Client: The target is the PRD domain of the Bacillus subtilis transcription antiterminator LicT: DIPIECMEVSEEIISYAKLQLGKKLNDSIYVSLTDHINFAIQRNQKGLDIKNALLWETKRLYKDEFAIGKEALVMVKNKTGVSLPEDEAGFIALHIVNAELNEEMP

The starting design is a 68-residue minibinder: DALERARREQSELFIRLAERIIERPDWRRSPAVAARLLEKILEGGVLSPGDERLVRRAAEAFRREAEQ

Co-folded model of the target and the binder:
Amino acid sequence: DIPIECMEVSEEIISYAKLQLGKKLNDSIYVSLTDHINFAIQRNQKGLDIKNALLWETKRLYKDEFAIGKEALVMVKNKTGVSLPEDEAGFIALHIVNAELNEEMP
Amino acid sequence: DALERARREQSELFIRLAERIIERPDWRRSPAVAARLLEKILEGGVLSPGDERLVRRAAEAFRREAEQ
Repeated sequence: DIPIECMEVSEEIISYAKLQLGKKLNDSIYVSLTDHINFAIQRNQKGLDIKNALLWETKRLYKDEFAIGKEALVMVKNKTGVSLPEDEAGFIALHIVNAELNEEMP
Repeated sequence: DALERARREQSELFIRLAERIIERPDWRRSPAVAARLLEKILEGGVLSPGDERLVRRAAEAFRREAEQ
């Protein structure tokens, strides 16, 4: 079972992402992002943070999505008290990229 | 265990990104960028052997196109 806080913060992140990007997102992101954040929090609490192999590329190629990912970490901290590392902003950014529908960035 | 789950999650995330790069029409306007990103996905070491072969073939194709 996924904590309600993870579901609530994921909805907040997704709403923010839609607004910032001006794009629709595949509804599958609700499940994938919520699951990811829940597990990321669990890893962090056990001291098992993982490296994002595409962090540098995400920062350069998906700047808008990465900025959203960083704001998502603030939202997670506000909702749960957990401070996730920058690698997780990259993972959140890539979840958003993968969910973008029928759009090219201007 | 926790590390194996993390590896699977990263693998799934990366293969979906790779599929998006391969299937999006406008990636062909930037074949060098597409090749570089697919190459970095391969360097991450998180893909299954089958997915790795698929992504490698695509990366090589984009790299060839970029060199034209």

How does it sit?

Consultant: All structures and outcomes here are computed predictions, not measurements. On binder helix 1, Arg5 and Glu9 form salt bridges with target Asp35 and Arg43. Leu13 and Phe14 cover a largely hydrophobic patch including target Leu54, Phe91 and Leu94, while Arg20 hydrogen-bonds to the target backbone at Val97 and Glu100. Binder helix 3 lies across target Leu54, Glu57 and Leu61. Each design is compared with the baseline, the best one so far.

Client: Does Ala2→Leu strengthen the binder's hold?

Consultant: Yes, predicted binding strengthens, and this becomes the baseline. At the start of helix 1, alanine only grazes target Leu48. Leucine reaches target Phe39, Gln42, Arg43 and Lys46, probably finding nonpolar surface on the aromatic ring and the polar side chains' carbon stems.

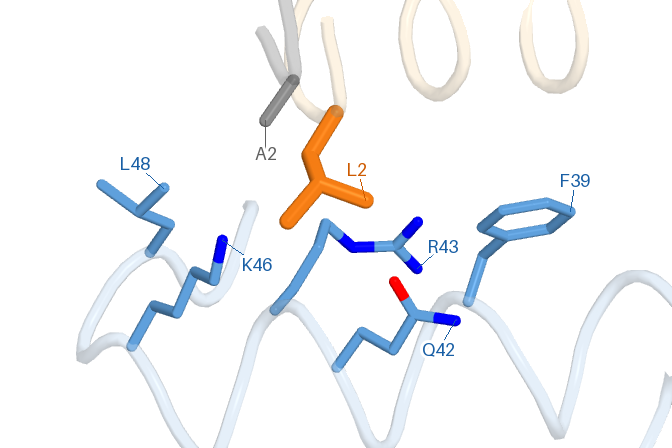
Ala2→Leu, with the old side chain gray, the new one orange, and target Phe39, Gln42, Arg43, Lys46 and Leu48 blue. The close-ups each come from a single predicted structure, whose polar contacts are dashed; the description keeps to bonds found in a majority of the models.

Client: Do Gln10→Ile, Arg16→Lys and Ala18→Val make it a weaker binder?

Consultant: Yes, it is predicted to be weaker, so the baseline stays. Along helix 1, Ile10 keeps target Phe91 and adds Ile50, Lys16 settles against target Asn98, and Val18 makes no lasting contact. Binder Leu13 loses its backbone hydrogen bond to target Asn98, which may offset the added packing.

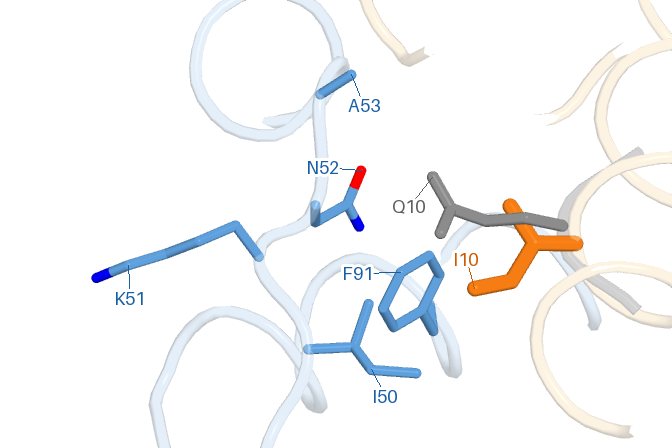
Gln10→Ile beside target Ile50, Ala53 and Phe91.

Client: With Leu3→Phe, Ser30→Phe and Arg36→His, does it hold on any differently?

Consultant: Yes, it loses hold in the model, and the swaps are dropped. His36 on helix 3 gains a hydrogen bond to target Glu57, but loop position 30 leaves target Met105, and Phe3 merely brushes target Leu48. Neither added phenyl ring finds much to cover.

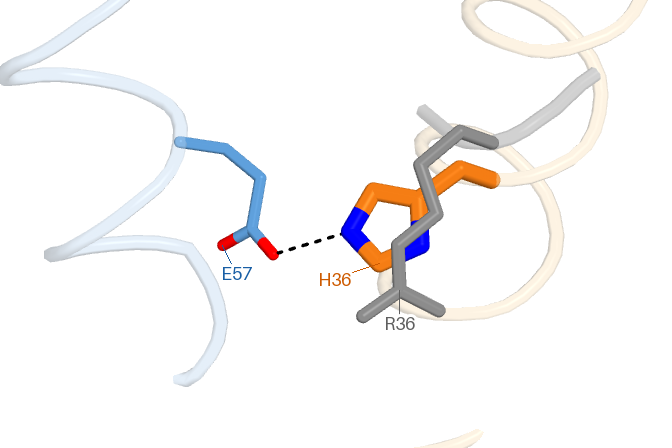
Arg36→His beside target Glu57.

Client: Do Gln10→Val, Phe14→Val, Leu17→Ala and Ile41→Val strengthen the hold?

Consultant: No, predicted binding gets far weaker. Position 14 keeps target Leu54 but loses Ala53 and Leu94, position 17 trades target Tyr62 for Leu94, and the binder shifts. Val10 and Val41 retain their partners. Shrinking these side chains together probably underfills the interface.

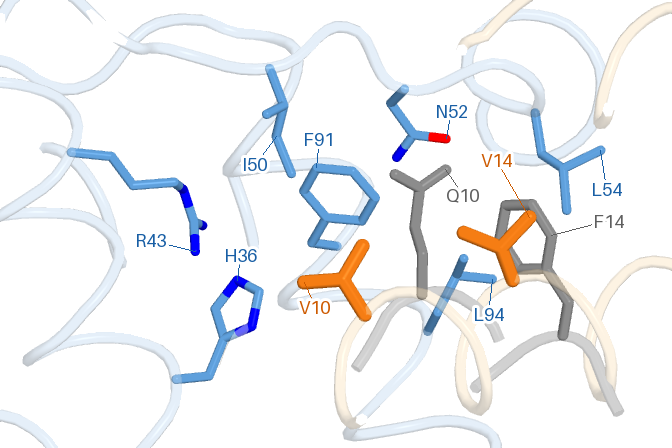
Gln10→Val and Phe14→Val near target Ile50, Leu54, Phe91 and Leu94.

Client: Does Arg16→Ser alone weaken the binder?

Consultant: Yes, it is predicted to be far weaker. The helix 1 arginine only skims target Asn98, whereas serine hydrogen-bonds to it. However, binder Leu13 loses its hydrogen bond to that residue and Arg20 its packing there. Serine's lower helix preference might contribute, but the cause is unclear.

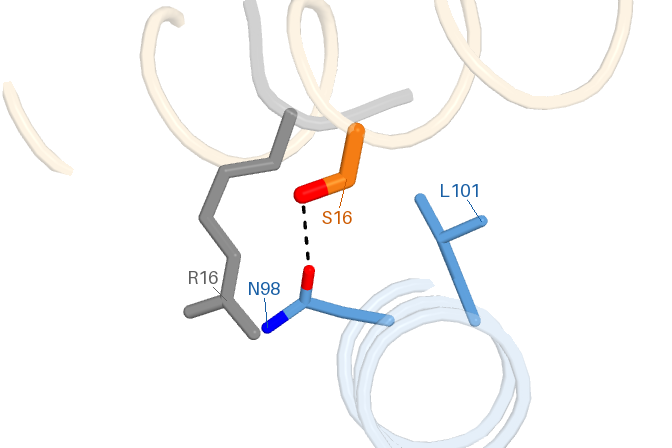
Arg16→Ser near target Asn98 and Leu101.

Client: If we swap in Asp26→Glu, Ser30→Arg and Lys40→Ala, does the hold change?

Consultant: Yes, it holds on better in the model, and all three join Leu2 in the baseline. The longer Glu26 on helix 2 keeps target Met105 and reaches Glu103, despite their like charges. Arg30 still meets target Met105, and Ala40 still meets target Glu57. Arginine may ease the local negative charge, but no swap is isolated.

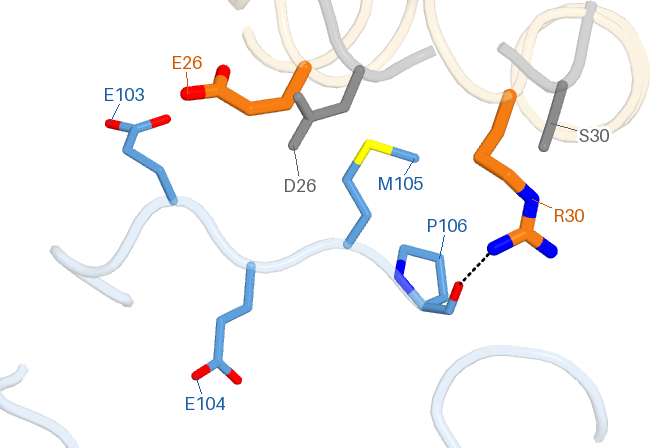
Asp26→Glu and Ser30→Arg near target Glu103, Met105 and Pro106.

Client: Do Ala32→Gly, Glu43→Ala, Leu54→Phe and Glu65→Ala strengthen binding?

Consultant: No, predicted binding stays roughly where it is, and so does the baseline. These positions on binder helices 3 and 4 have no persistent target contact before or after.

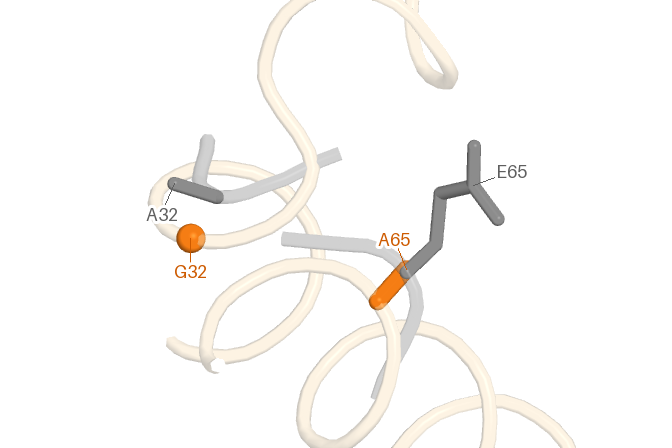
Ala32→Gly and Glu65→Ala, with no target residue close enough to draw.

Client: Do Glu9→Asp, Arg16→Gly, Ile21→Val and Glu43→Ala weaken it?

Consultant: Yes, predicted binding falls sharply. In this baseline, Glu9 hydrogen-bonds to target His36. The shorter aspartate loses that bond and sits near target Asp35, where like charges may repel. The other new residues stay clear of the target, making Asp9 a plausible but unproven cause.

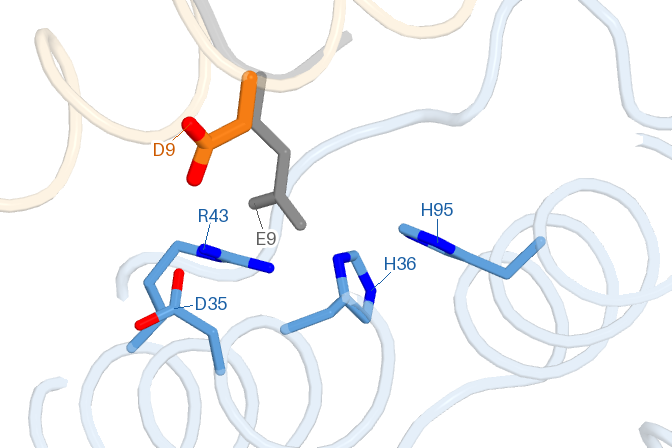
Glu9→Asp near target Asp35, His36, Arg43 and His95.

Client: With only Ala32→Gly, does it hold on differently?

Consultant: Yes, it loses much of its modelled hold. Neither residue engages the target, yet binder Leu13 and Leu17 lose their backbone hydrogen bonds to target Asn98. Glycine can loosen a helix, but the earlier combination containing this swap shows no such drop, so the result lacks a simple explanation.

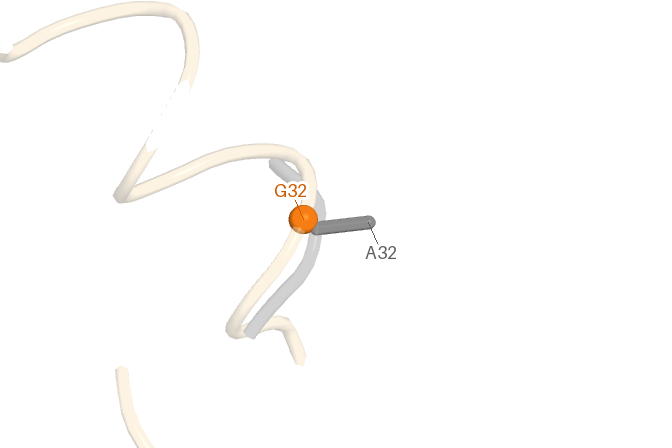
Ala32→Gly, with no target residue within drawing range.

Client: Does Arg16→Glu strengthen the hold?

Consultant: No, computed binding gets far weaker. Glutamate rests against target Asn98 and hydrogen-bonds to Asn102, but binder Gln10 and Leu17 lose hydrogen bonds to target Ala53 and Asn98. As with serine, local gains accompany losses elsewhere.

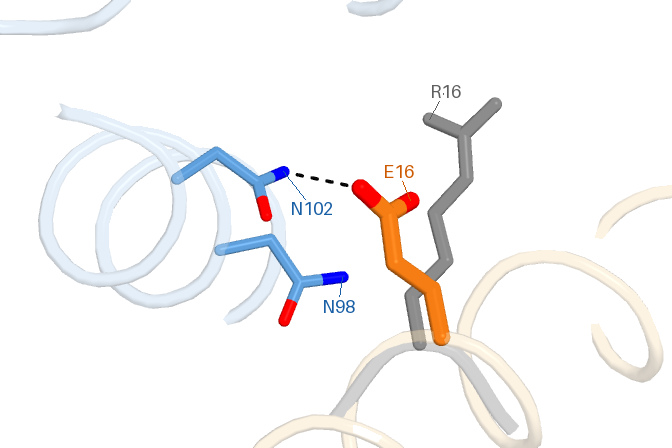
Arg16→Glu beside target Asn98 and Asn102.

Client: Do Arg16→Gly, Glu19→Arg, Ile21→Val and Leu54→Phe make it a weaker binder?

Consultant: No, a slightly stronger one by prediction, and all four enter the baseline. Gly16 grazes target Asn98 as arginine does, and the others make no sustained contact. Binder Leu17 regains target Tyr62, while Phe14 loses target Leu94. These contacts explain neither the gain nor why glycine is tolerated here.

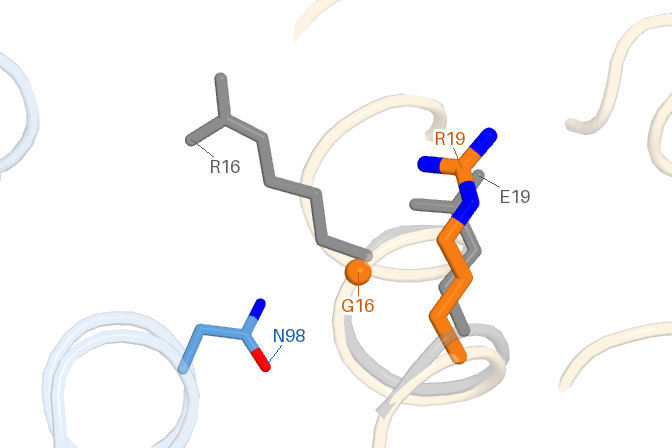
Arg16→Gly and Glu19→Arg with target Asn98.

Client: If we swap in Trp27→Val, Arg30→Asp, Ala40→Gly and Ile41→Ser, does the hold change?

Consultant: Yes, the predicted hold is far weaker. Trp27 and Arg30 both engage target Met105 and Pro106, and their replacements let go. On helix 3, Gly40 and Ser41 keep only glancing contact around target Glu57 and Leu54. Stripping packing from two regions probably explains the loss.

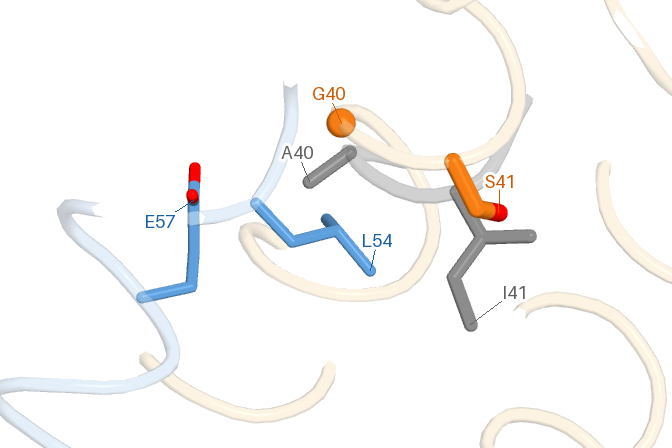
Ala40→Gly and Ile41→Ser near target Leu54 and Glu57.

Client: Do Leu13→Tyr, Glu26→Trp, Trp27→Val and Ile41→Val strengthen binding?

Consultant: No, predicted binding is far weaker, and the binder cannot be placed reliably. Tyrosine may be too bulky where Leu13 fits against target Leu94 and His95, and valine cannot match tryptophan's broad surface, but the new contacts are unknown.

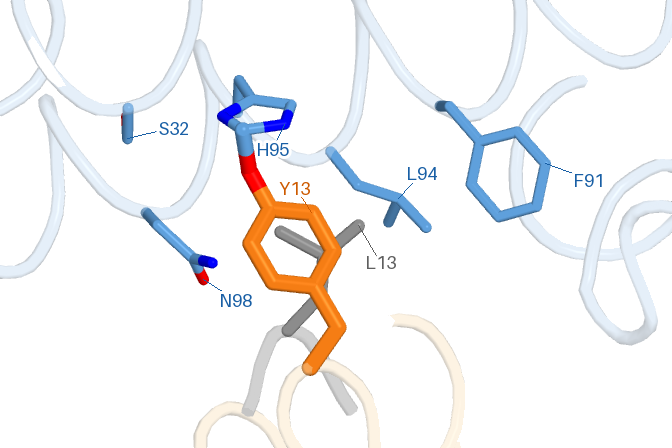
Leu13→Tyr with target Phe91, Leu94, His95 and Asn98.

Client: Does the reversal Leu2→Ala weaken the binder?

Consultant: No, predicted binding is essentially unchanged, and the baseline keeps leucine. Alanine gives up target Phe39, Gln42, Arg43 and Lys46, while binder Glu9 gains a salt bridge to target Arg43 and Gln10 meets target Ile50. These may compensate, so leucine's benefit seems to depend on the surrounding sequence.

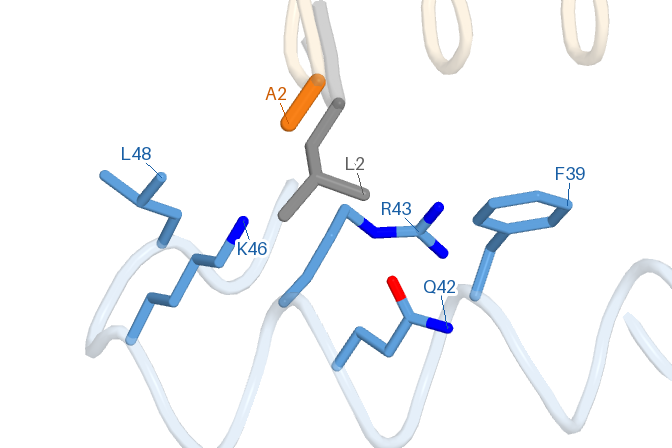
Leu2→Ala near target Phe39, Gln42, Arg43, Lys46 and Leu48.

Client: With Arg20→His, Trp27→Val, Arg36→His and Ala40→Gly, does it hold on differently?

Consultant: Yes, it is expected to hold far less well. His20 lacks arginine's hydrogen bonds to the target backbone at Val97, Asn98 and Glu100, probably for want of reach and donor groups. Val27 leaves target Met105 and Pro106, and His36 loses the salt bridge to target Glu57, which Gly40 scarcely reaches. Any of these could contribute.

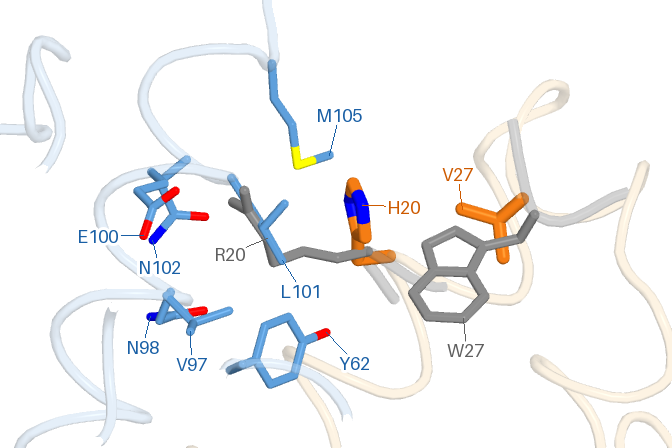
Arg20→His and Trp27→Val near target Val97, Asn98, Glu100, Leu101 and Met105.

Client: Do Gln10→Trp, Arg24→Ser, Arg30→Leu and Leu37→Val strengthen the hold?

Consultant: No, predicted binding gets much weaker, with no dependable arrangement of the complex. The swaps remove arginines that bond to target Glu103 and Pro106 and shorten a side chain lying against target Leu61. Tryptophan might also crowd target Phe91, though that is conjecture.

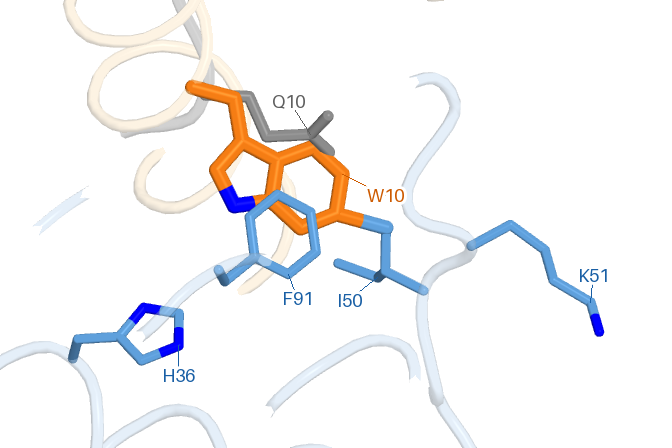
Gln10→Trp with target His36, Ile50, Lys51 and Phe91.

Client: Do Glu9→Gln, Ile41→Lys and Gly44→Ile weaken it?

Consultant: Yes, it is predicted to be far weaker, and its placement is uncertain. In the baseline, Glu9 only brushes target His36, Ile41 rests on target Leu54, and Gly44 skims target Ala53. Adding charge and bulk to that nonpolar stretch of helix 3 could disrupt the fit.

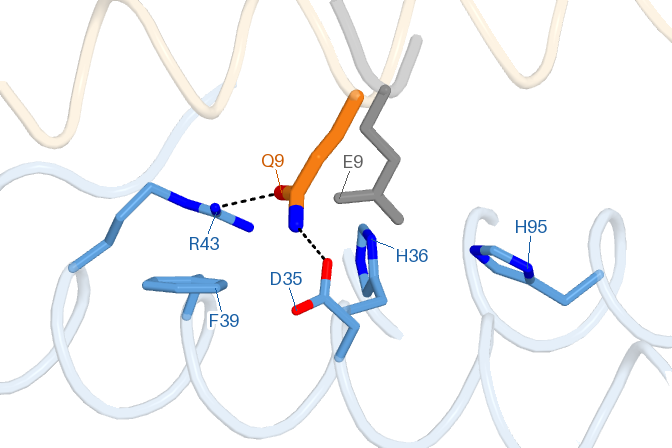
Glu9→Gln with target Asp35, His36, Phe39 and Arg43.

Client: If we swap in Leu2→Asn, Leu3→Ile, Trp27→Leu and Arg36→His, does the hold change?

Consultant: Yes, it loses hold in the model. Asn2 hydrogen-bonds to target Phe39 and Arg43, but Ile3 sits more loosely by target Leu48. Leu27 abandons target Met105 and Pro106, and His36 replaces the salt bridge to target Glu57 with a hydrogen bond. The new bonds apparently fail to repay those losses.

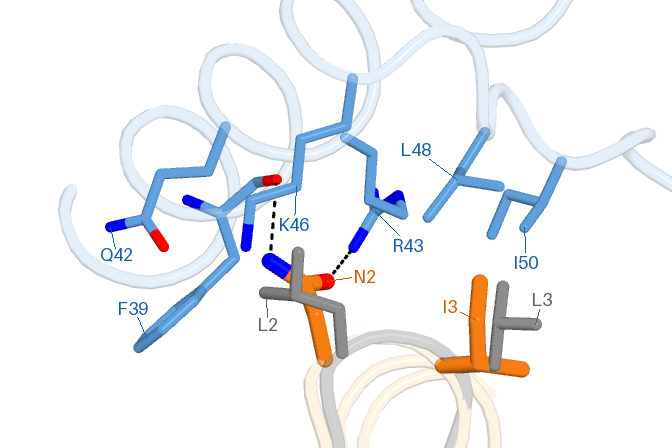
Leu2→Asn and Leu3→Ile near target Phe39, Arg43, Leu48 and Ile50.

Client: Do Phe14→Leu, Trp27→Met and Arg29→Phe strengthen binding?

Consultant: No, computed binding gets far weaker. Leu14 keeps target Leu54 but loses Ala53, Met27 exchanges target Met105 and Pro106 for Glu104, and Phe29 only grazes target Leu61 and Tyr62. Hydrophobicity alone may not replace the aromatic shapes at binder positions 14 and 27.

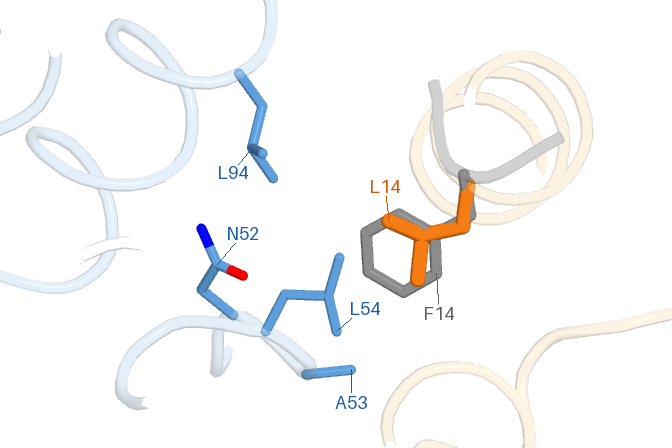
Phe14→Leu near target Ala53, Leu54 and Leu94.

Client: Which design is best overall?

Consultant: The one carrying Ala2→Leu, Arg16→Gly, Glu19→Arg, Ile21→Val, Asp26→Glu, Ser30→Arg, Lys40→Ala and Leu54→Phe. It is predicted to bind far better than the start, with a confidently modelled interface.

Its sequence is: DLLERARREQSELFIGLARRVIERPEWRRRPAVAARLLEAILEGGVLSPGDERFVRRAAEAFRREAEQ

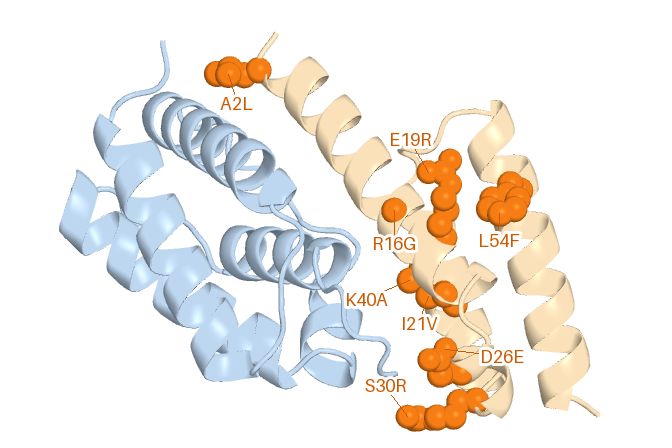
The final complex, with the target pale blue, the binder pale orange, and side chains that differ from the start as orange spheres.

Client: What does this target want from a binder?

Consultant: The predictions favor a hydrophobic face on helix 1: Leu13 against target Leu94 and His95, Phe14 against target Ala53 and Leu54, and Leu17 against target Tyr62. Leu37 and Ile41 extend it over target Leu61 and Leu54, while Trp27 offers a broad ring to target Met105 and Pro106. Leu2 near target Phe39 helps in one setting and is dispensable in another.

Around that packing, they favor long, positive hydrogen-bond donors: Arg20 and Arg30 for the target backbone, and Arg5, Arg24 and Arg36 for target Asp35, Glu103 and Glu57. Most of this rests on contacts and combined swaps, so individual contributions remain uncertain.

They disfavor designs that shrink the central hydrophobic residues, replace Trp27 or make binder position 41 polar. Serine or glutamate at binder position 16 and glycine at 32 also fare badly as lone swaps, even though the first two add a hydrogen bond and the third lies away from the target.